# A helical minibinder against Agrilactobacillus 5-formyltetrahydrofolate cyclo-ligase

The starting design is a 67-residue minibinder that lays two helices against 5-formyltetrahydrofolate cyclo-ligase from Agrilactobacillus. All structures here are modeled, so every effect on binding is a prediction, not a measurement.

Target sequence: MDKVTFRKQQIDRLVKFSKDDQKSQEEAQLTKAFYQLENFQNAETIGLTISQDIEFNTAPLIKAVQNLGKKVYVPRTLSNYQMTFLPYPADVADLEKSSFGIYEPKLIASQRLDPPDLVVVPGIAFSKDGHYRIGFGAGYYDRYLNRYQPHTTAFVLSPMLYDEPQWPVSMLDVPVEDILTV

Starting binder sequence: DELEERQEILRELWEQLEEFDERMMKAFKENGADGEMVARFKRMMKRALKALLAADSAVEEEELREQ

Backbone model:
């Protein structure tokens, strides 16, 4: 199945799952596993997304990670499908809305950190075999991971997990170091 | 505009690299290519990817200086 067709079917599955109470239950389980991850415990800086409805809900996680004394960085898009990590702002009113409709920190070059010690990578599906990931299709994380090769993990909700990739995998697809599953 | 043209070329090259990798991997699977052929192809693609990433970095650096 090609990536475009797979993404469409997979997003439909995730939309259905986002309305299920099981999502928040799984998020609680995955969060506990995240805290036990050696790469998280050793990290001083954590790269997180500002999530949308069908993704793992990162909003409470950002606050919790800050309360544990770690610094949270979030992505800002740049031209040519590049991105950079910048501090999550103390005042959320300082977030800007991108052309894609997502919230991003203001671009302050002196505050960039590429890469954070641990990057939590977003995706719509992940494979047990090879730890491959497929995202929403823009390729920002594919480029970032190839360029900076950070430590990586992912929160894999149950409908995101496959035994083997059900989509084409290329050398541009960087495996996720640790996938967190329920 | 010169920076914009370079950005557009790099975007197209990234797309072409991904499409080429997918086409070749499909062809290898359909024709039963041996591991040496696949390995040589992967090494070539890794070199191309490295060159593309270096070019992306140079363009990004220039864009940030112009802000």

On the binder's first helix, Gln7 and Arg11 meet the target's Ser79–Tyr81 stretch, and Trp14 leans on target Arg143. Binder Glu18 and Glu22 form salt bridges with target Lys3, while binder Asp21 lies against the target loop carrying Ser170, Met171 and Leu172.

The second helix meets that loop through binder Met45, Lys46 and Leu49, then crosses target Asn146 and Arg147 with Leu53. It ends in a polar run of Asp56, Ser57, Glu60 and Glu63, facing target Ser79, Asn80, Gln82, Arg112 and Arg147.

Mutations always refer to the binder. Each mutant is built on and compared with the parent, meaning the best design up to that point.

## The central face and target Lys3

Leu10Phe/Glu15Thr/Leu53Phe is predicted to be deleterious. The mutant has no reliable placement on the target, so its contacts cannot be read. In the parent, Leu10 only grazes target Asn80 and Glu15 makes no lasting contact, but Leu53 rests on target Asn146 and Arg147. A rigid ring may fit poorly there, although the three mutations cannot be separated.

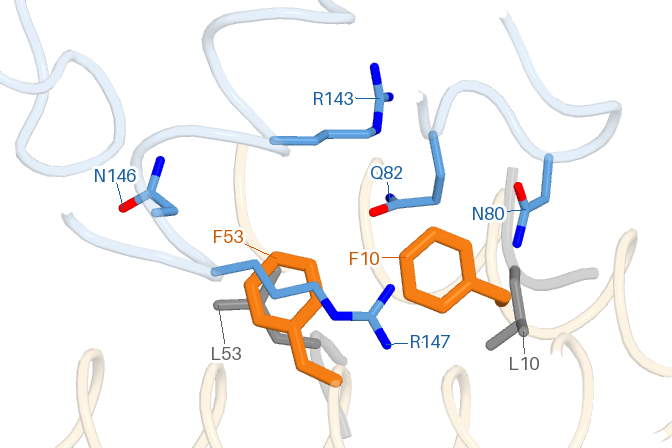
Leu53Phe and Leu10Phe near target Asn80, Gln82, Arg143, Asn146 and Arg147, with old side chains in gray, new ones in orange and target residues in blue. The close-ups each come from a single predicted structure, whose polar contacts are dashed; some don't hold up in repeat predictions, and the text doesn't count them.

With Leu10Thr/Trp14Tyr/Met45Phe/Leu49Gln, predicted affinity falls. The binding arrangement is again uncertain. Trp14, Met45 and Leu49 supply nonpolar surface against target Arg143, Met171 and Leu172, respectively. Shrinking the first, stiffening the second and making the third polar plausibly spoils that fit.

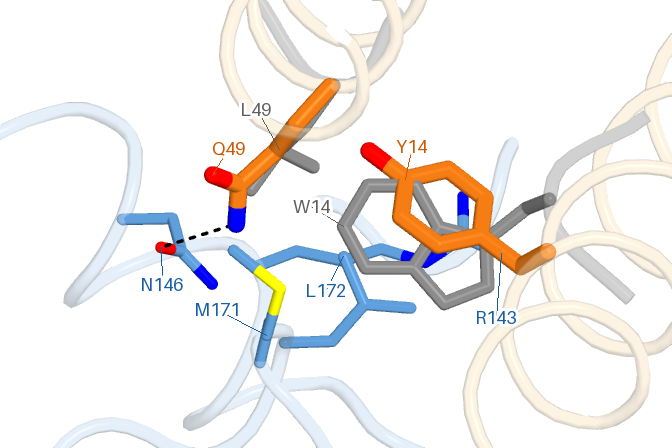
Trp14Tyr and Leu49Gln beside target Arg143, Asn146, Met171 and Leu172.

Glu15Gln/Glu18Asn/Glu22Asp/Ser57Leu is predicted to bind worse. No dependable complex emerges. Of the parent's partners for target Lys3, Glu18 loses its charge and Glu22 is shortened, while leucine cannot make Ser57's hydrogen bond to target Arg147. Any of these could contribute, and the starting design remains the parent.

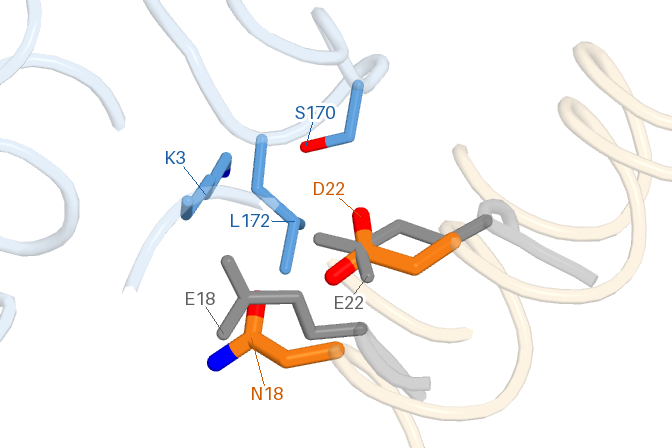
Glu18Asn and Glu22Asp with target Lys3, Ser170 and Leu172.

## Around the target's Ser170–Leu172 loop

Asp21Ser is predicted to be strongly beneficial and becomes the parent. Serine keeps the contact with target Ser170 and the hydrogen bond to the Met171 backbone, giving up only the packing against Met171. A likely explanation is that a small, neutral hydroxyl makes this bond without the cost of drawing a carboxylate out of water.

The surroundings adjust as well. Binder Trp14 gains target Asp142 and Leu172, and binder Glu22 reaches target Pro168. Binder Leu49 loses its contact with target Leu172, and binder Asp56 its hydrogen bond to target Gln82.

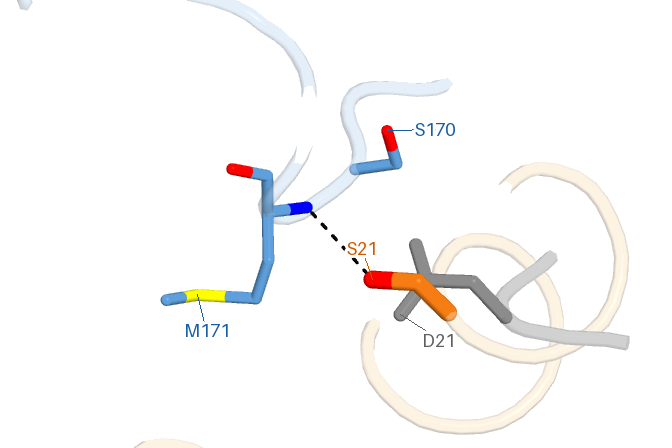
Asp21Ser against target Ser170 and Met171.

Predicted affinity is much lower for Leu10Gln/Trp14Phe/Glu18Ser. Its position on the target is unresolved. The parent's Trp14 spans target Asp142, Arg143, Asn146 and Leu172, an area that a smaller ring may not cover. Serine at 18 also removes the charge that pairs with target Lys3, so the loss cannot be assigned to the ring alone.

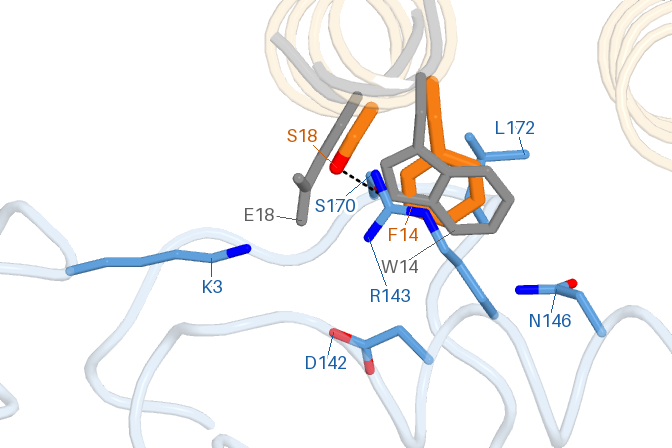
Trp14Phe and Glu18Ser among target Lys3, Asp142, Arg143, Asn146, Ser170 and Leu172.

Glu22Thr is predicted to be harmful. Glutamate forms a salt bridge with target Lys3 and lies along Pro168 and Ser170, whereas threonine merely brushes the target's Pro168–Ser170 stretch. Binder Ser21 also loses its packing with target Ser170, though binder Phe41 picks up target Met171. This single mutation suggests that position 22 benefits from glutamate's reach, its charge, or both.

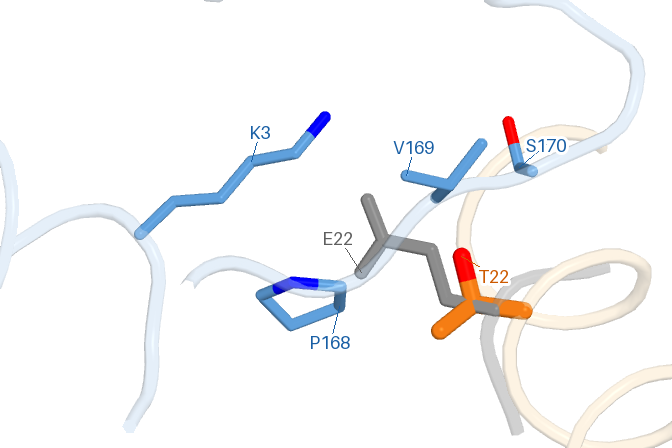
Glu22Thr with target Lys3, Pro168, Val169 and Ser170.

For Ser21Gln/Ser57Glu/Glu63Asn, predicted affinity falls sharply. The model cannot settle on a binding mode. Glutamine may be too long for the spot where Ser21 meets the target's Met171 backbone. The other mutations alter hydrogen bonding partners of target Arg147 and Ser79, and may share responsibility.

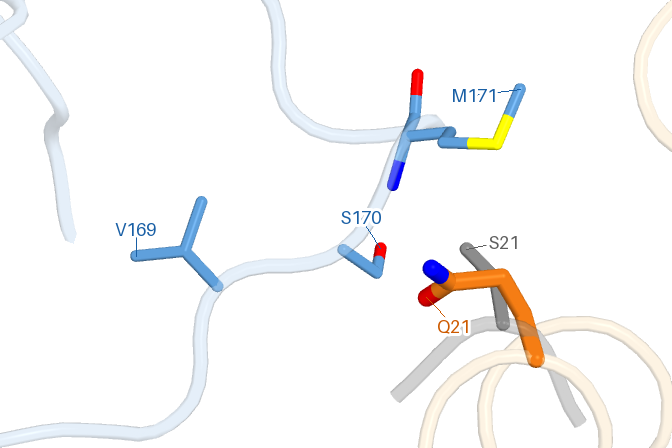
Ser21Gln beside target Val169, Ser170 and Met171.

## The margins of the interface

Met24Thr/Lys42Glu/Leu64Met is predicted to bind better, and all three mutations are carried forward. Position 24 stays clear of the target, and Glu42 lies against target Met171 as the lysine did. Met64 adds a glancing contact with target Ala109 to those with Leu107 and Arg112. Elsewhere, binder Met25 gains target Val169, and binder Glu60 loses target Leu78. These modest shifts do not clearly explain the gain.

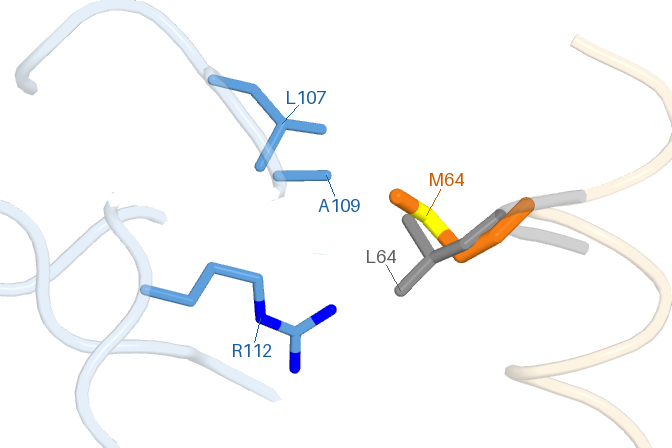
Leu64Met near target Leu107, Ala109 and Arg112.

Predicted affinity rises with Gln7Met/Ala27Ser/Phe41His/Ala48Gly, which becomes the parent. Met7 gives up glutamine's hydrogen bond to target Ser79 and instead nestles against Ser79 and Asn80. His41 keeps the ring contact with target Met171, while positions 27 and 48 remain out of contact.

Binder Met45 and Leu49 now both reach target Leu172, and binder Asp56 gains a salt bridge with target Arg143. Binder Glu18 is no longer close to the similarly charged target Asp142, though binder Trp14 loses target Asp142 and Asn146. Better seating of the second helix may account for the gain, but no single mutation can be credited.

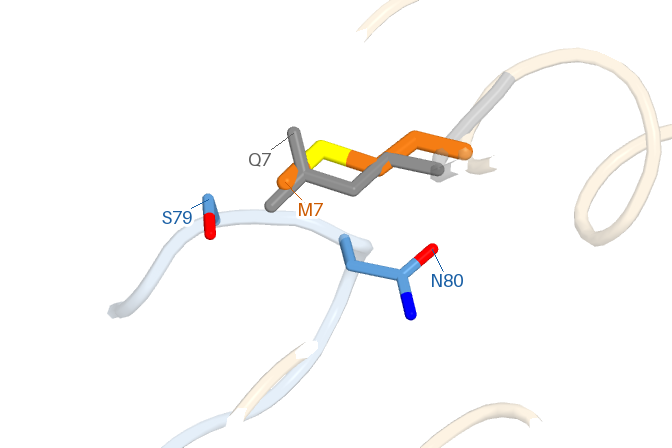
Gln7Met against target Ser79 and Asn80.

The single mutation Arg6Glu is predicted to be deleterious. Neither side chain holds a contact with the target, so the effect appears indirect. The salt bridge from binder Asp56 to target Arg143 disappears, binder Glu18 again approaches target Asp142, and binder Trp14 regains target Asp142 and Asn146. The charge reversal may undo part of the parent's seating, and Arg6 stays.

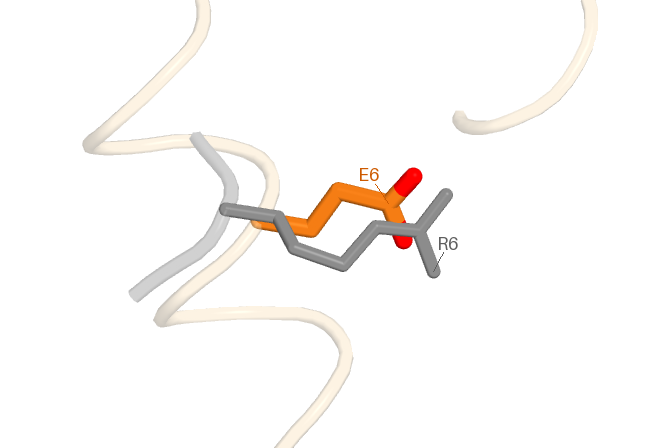
Arg6Glu, with no target residue near enough to be drawn.

## Along the target's Asn80, Arg143 and Ser170 surface

Arg11Thr/Glu18Arg/Met44Val is predicted to be helpful and is adopted as the parent. Thr11 keeps the contact with target Tyr81, and position 44 touches the target in neither form. Arg18 replaces a salt bridge to target Lys3 with a potentially repulsive pairing, but it also removes an acid from beside target Asp173. That relief may offset the loss, although the contacts do not establish why the mutant gains. The salt bridge at 18 is evidently dispensable in this combination.

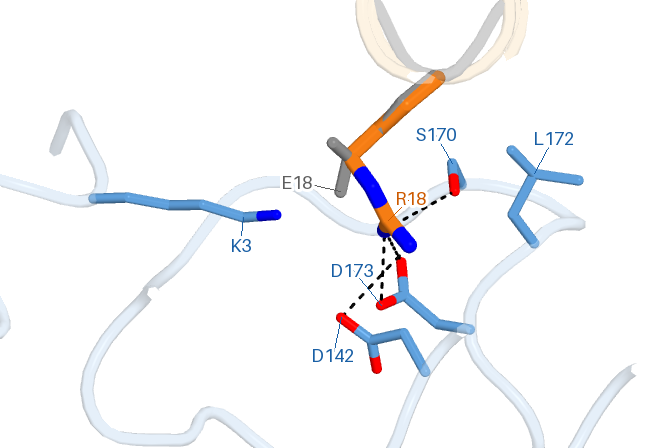
Glu18Arg among target Lys3, Asp142, Ser170, Leu172 and Asp173.

Leu10Asn is predicted to be neutral and is not kept. Leucine only skims target Asn80, and asparagine makes no persistent contact. Position 10 seems to contribute little, which points toward the accompanying mutations in the earlier mutants that altered it.

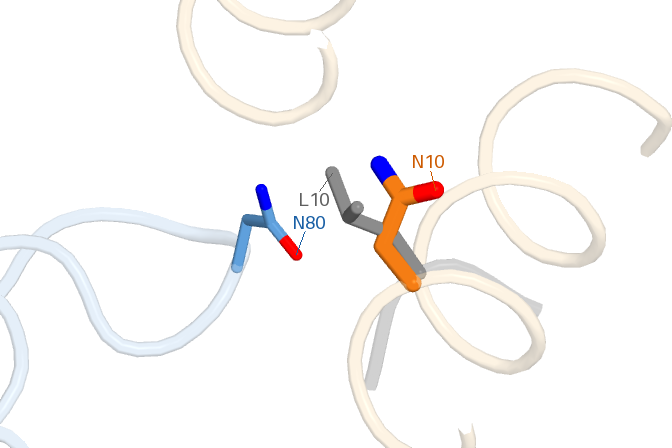
Leu10Asn near target Asn80.

Leu17Ile/His41Trp/Asp56Arg is predicted to bind much worse. Ile17 and Trp41 retain their contacts with target Leu172 and Met171, respectively. The parent's Asp56, however, hydrogen bonds to target Asn80 and, once again, Gln82, and pairs with Arg143. Arginine loses those bonds and brings positive charge near target Arg147.

Binder Met7 also leaves target Ser79 and Asn80, and binder Met45 leaves target Leu172. New contacts from binder Thr11 and Trp14 apparently do not compensate. Charge reversal in this basic patch is the likeliest cause, though it is not tested alone.

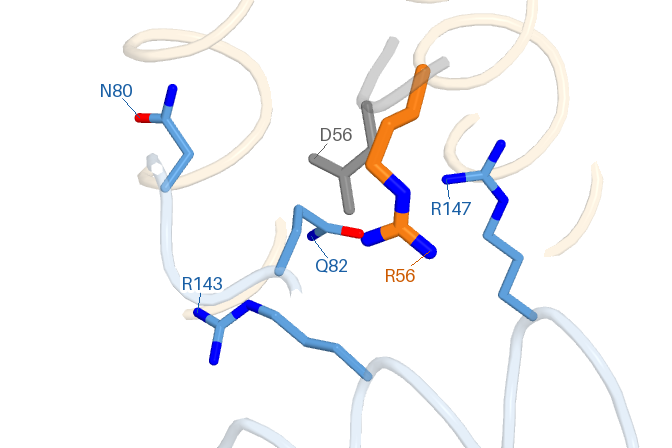
Asp56Arg with target Asn80, Gln82, Arg143 and Arg147.

Predicted affinity is far lower with Leu10Phe/Ser21Glu/Lys29Glu. Glu21 keeps the bond to the target's Met171 backbone and adds one to Ser170, yet the binder shifts, and Glu22 loses target Lys3 and Pro168. Phe10 now skims target Gln82 and Arg143, and position 29 loses its faint contact with target Glu164. A longer, charged residue at 21 may displace the helix, consistent with the predicted advantage of serine over aspartate, but the other mutations could also contribute.

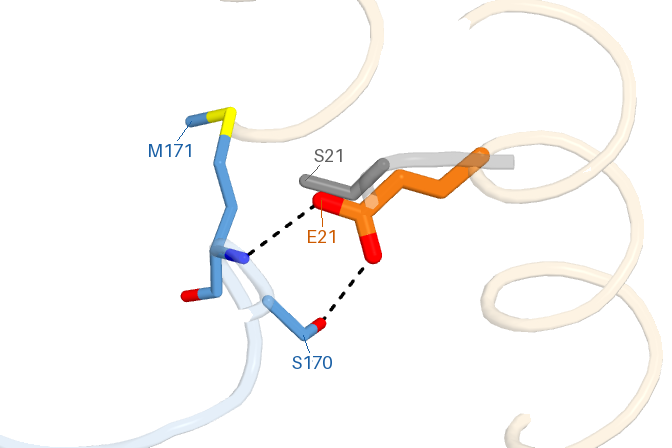
Ser21Glu against target Ser170 and Met171.

## Exposed positions and the target's Pro168 edge

Glu61Ala is predicted to be harmless but brings no gain, so the parent stands. Unlike its neighbor Glu60, which pairs with target Arg112 and Arg147, position 61 does not engage the target with either side chain.

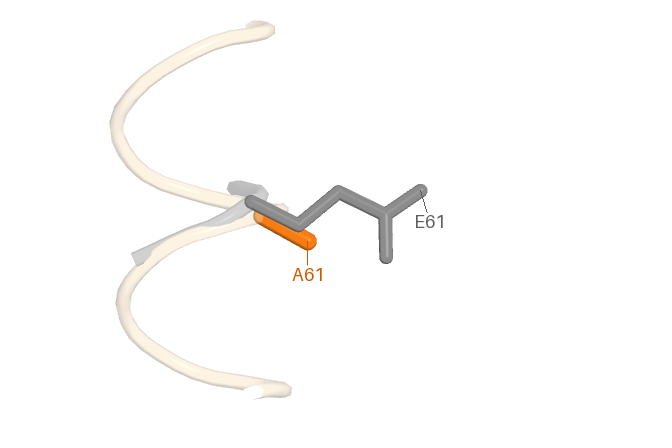
Glu61Ala, with no target residue within drawing range.

Arg18Ala/Glu22Leu/Leu49Ile is predicted to be strongly deleterious. Ala18 makes only light contact with target Ser170 and Leu172, and Ile49 keeps target Asn146 and Leu172. Leu22 covers target Pro168, Val169 and Ser170 but cannot pair with Lys3, and binder Met25 loses target Val169. Although unfavorable charge pairings at 18 and 22 disappear, so does the remaining salt bridge to target Lys3. Taken with Glu22Thr, this suggests that nonpolar contact is a poor substitute for glutamate here.

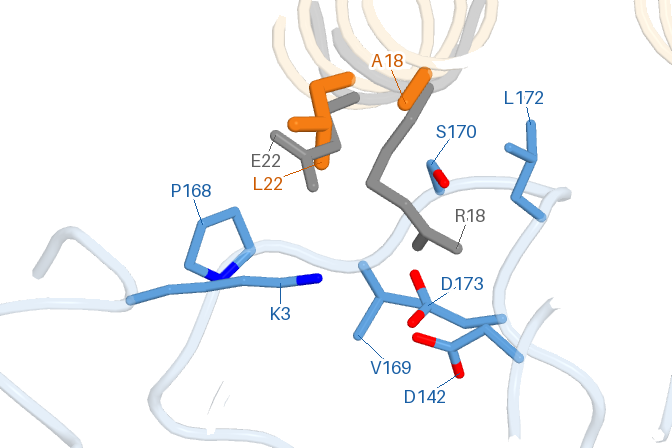
Glu22Leu and Arg18Ala with target Lys3, Asp142, Pro168, Val169, Ser170, Leu172 and Asp173.

Predicted affinity is about the same for Leu13Ala, which is not retained. Neither residue has a stable contact with the target, and the model appears to tolerate the smaller side chain.

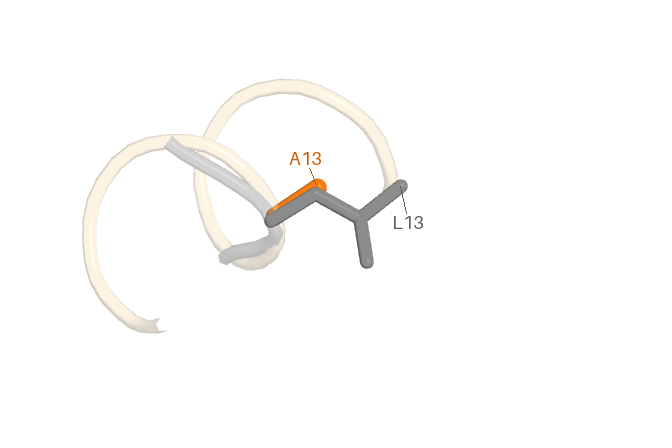
Leu13Ala, with no target residue close enough to show.

Glu8Ala/Gln16Glu/Met37Gln is predicted to be neutral, leaving the parent in place. All three positions stay off the target before and after mutation, which fits the lack of effect.

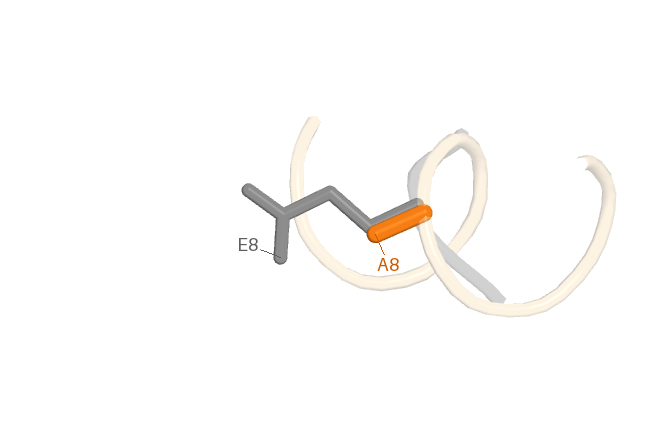
Glu8Ala, with no neighboring target residue to display.

## The resulting complex

The best design is the parent established by Arg11Thr/Glu18Arg/Met44Val. It also carries Asp21Ser, Met24Thr/Lys42Glu/Leu64Met and Gln7Met/Ala27Ser/Phe41His/Ala48Gly. It is predicted to bind far better than the starting design, and its interface is modeled with confidence.

Final binder sequence: DELEERMEILTELWEQLREFSERTMKSFKENGADGEMVARHERVMKRGLKALLAADSAVEEEEMREQ

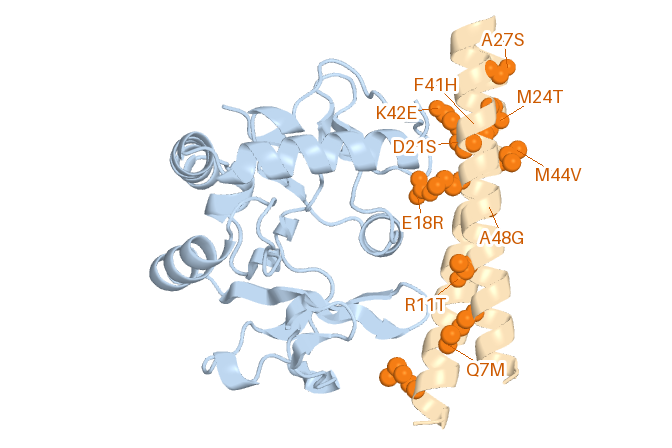
The whole final complex, with the target in pale blue, the binder in pale orange and side chains that differ from the start as orange spheres.

## What the target asks of a binder

At the target's Pro168–Leu172 loop, the predictions favor a small, neutral hydrogen bonding residue at binder position 21 and a glutamate at 22 that reaches target Lys3. Single mutations support both choices. Around them, binder Trp14, Leu17, Met25, Met45 and Leu49 provide mostly nonpolar cover for the loop, with His41 and Glu42 also against target Met171.

At the target's basic patch, the favored design sets binder Trp14 against Arg143 and binder Leu53 against Asn146 and Arg147. Acids at 56 and 60 pair with target Arg143, Arg147 and Arg112. Binder Met7, Thr11 and Glu63 hold the target's Ser79–Tyr81 edge. These preferences are less certain, because none of these positions is varied alone.

The predictions disfavor threonine at 22 and glutamate at 6, even though position 6 lies outside the interface. On the weaker evidence of combined mutants, they also argue against long or acidic residues at 21, leucine or aspartate at 22, smaller rings at 14 and positive charge at 56. Binder positions 8, 10, 13, 16, 37 and 61 look like the most forgiving places to make other changes.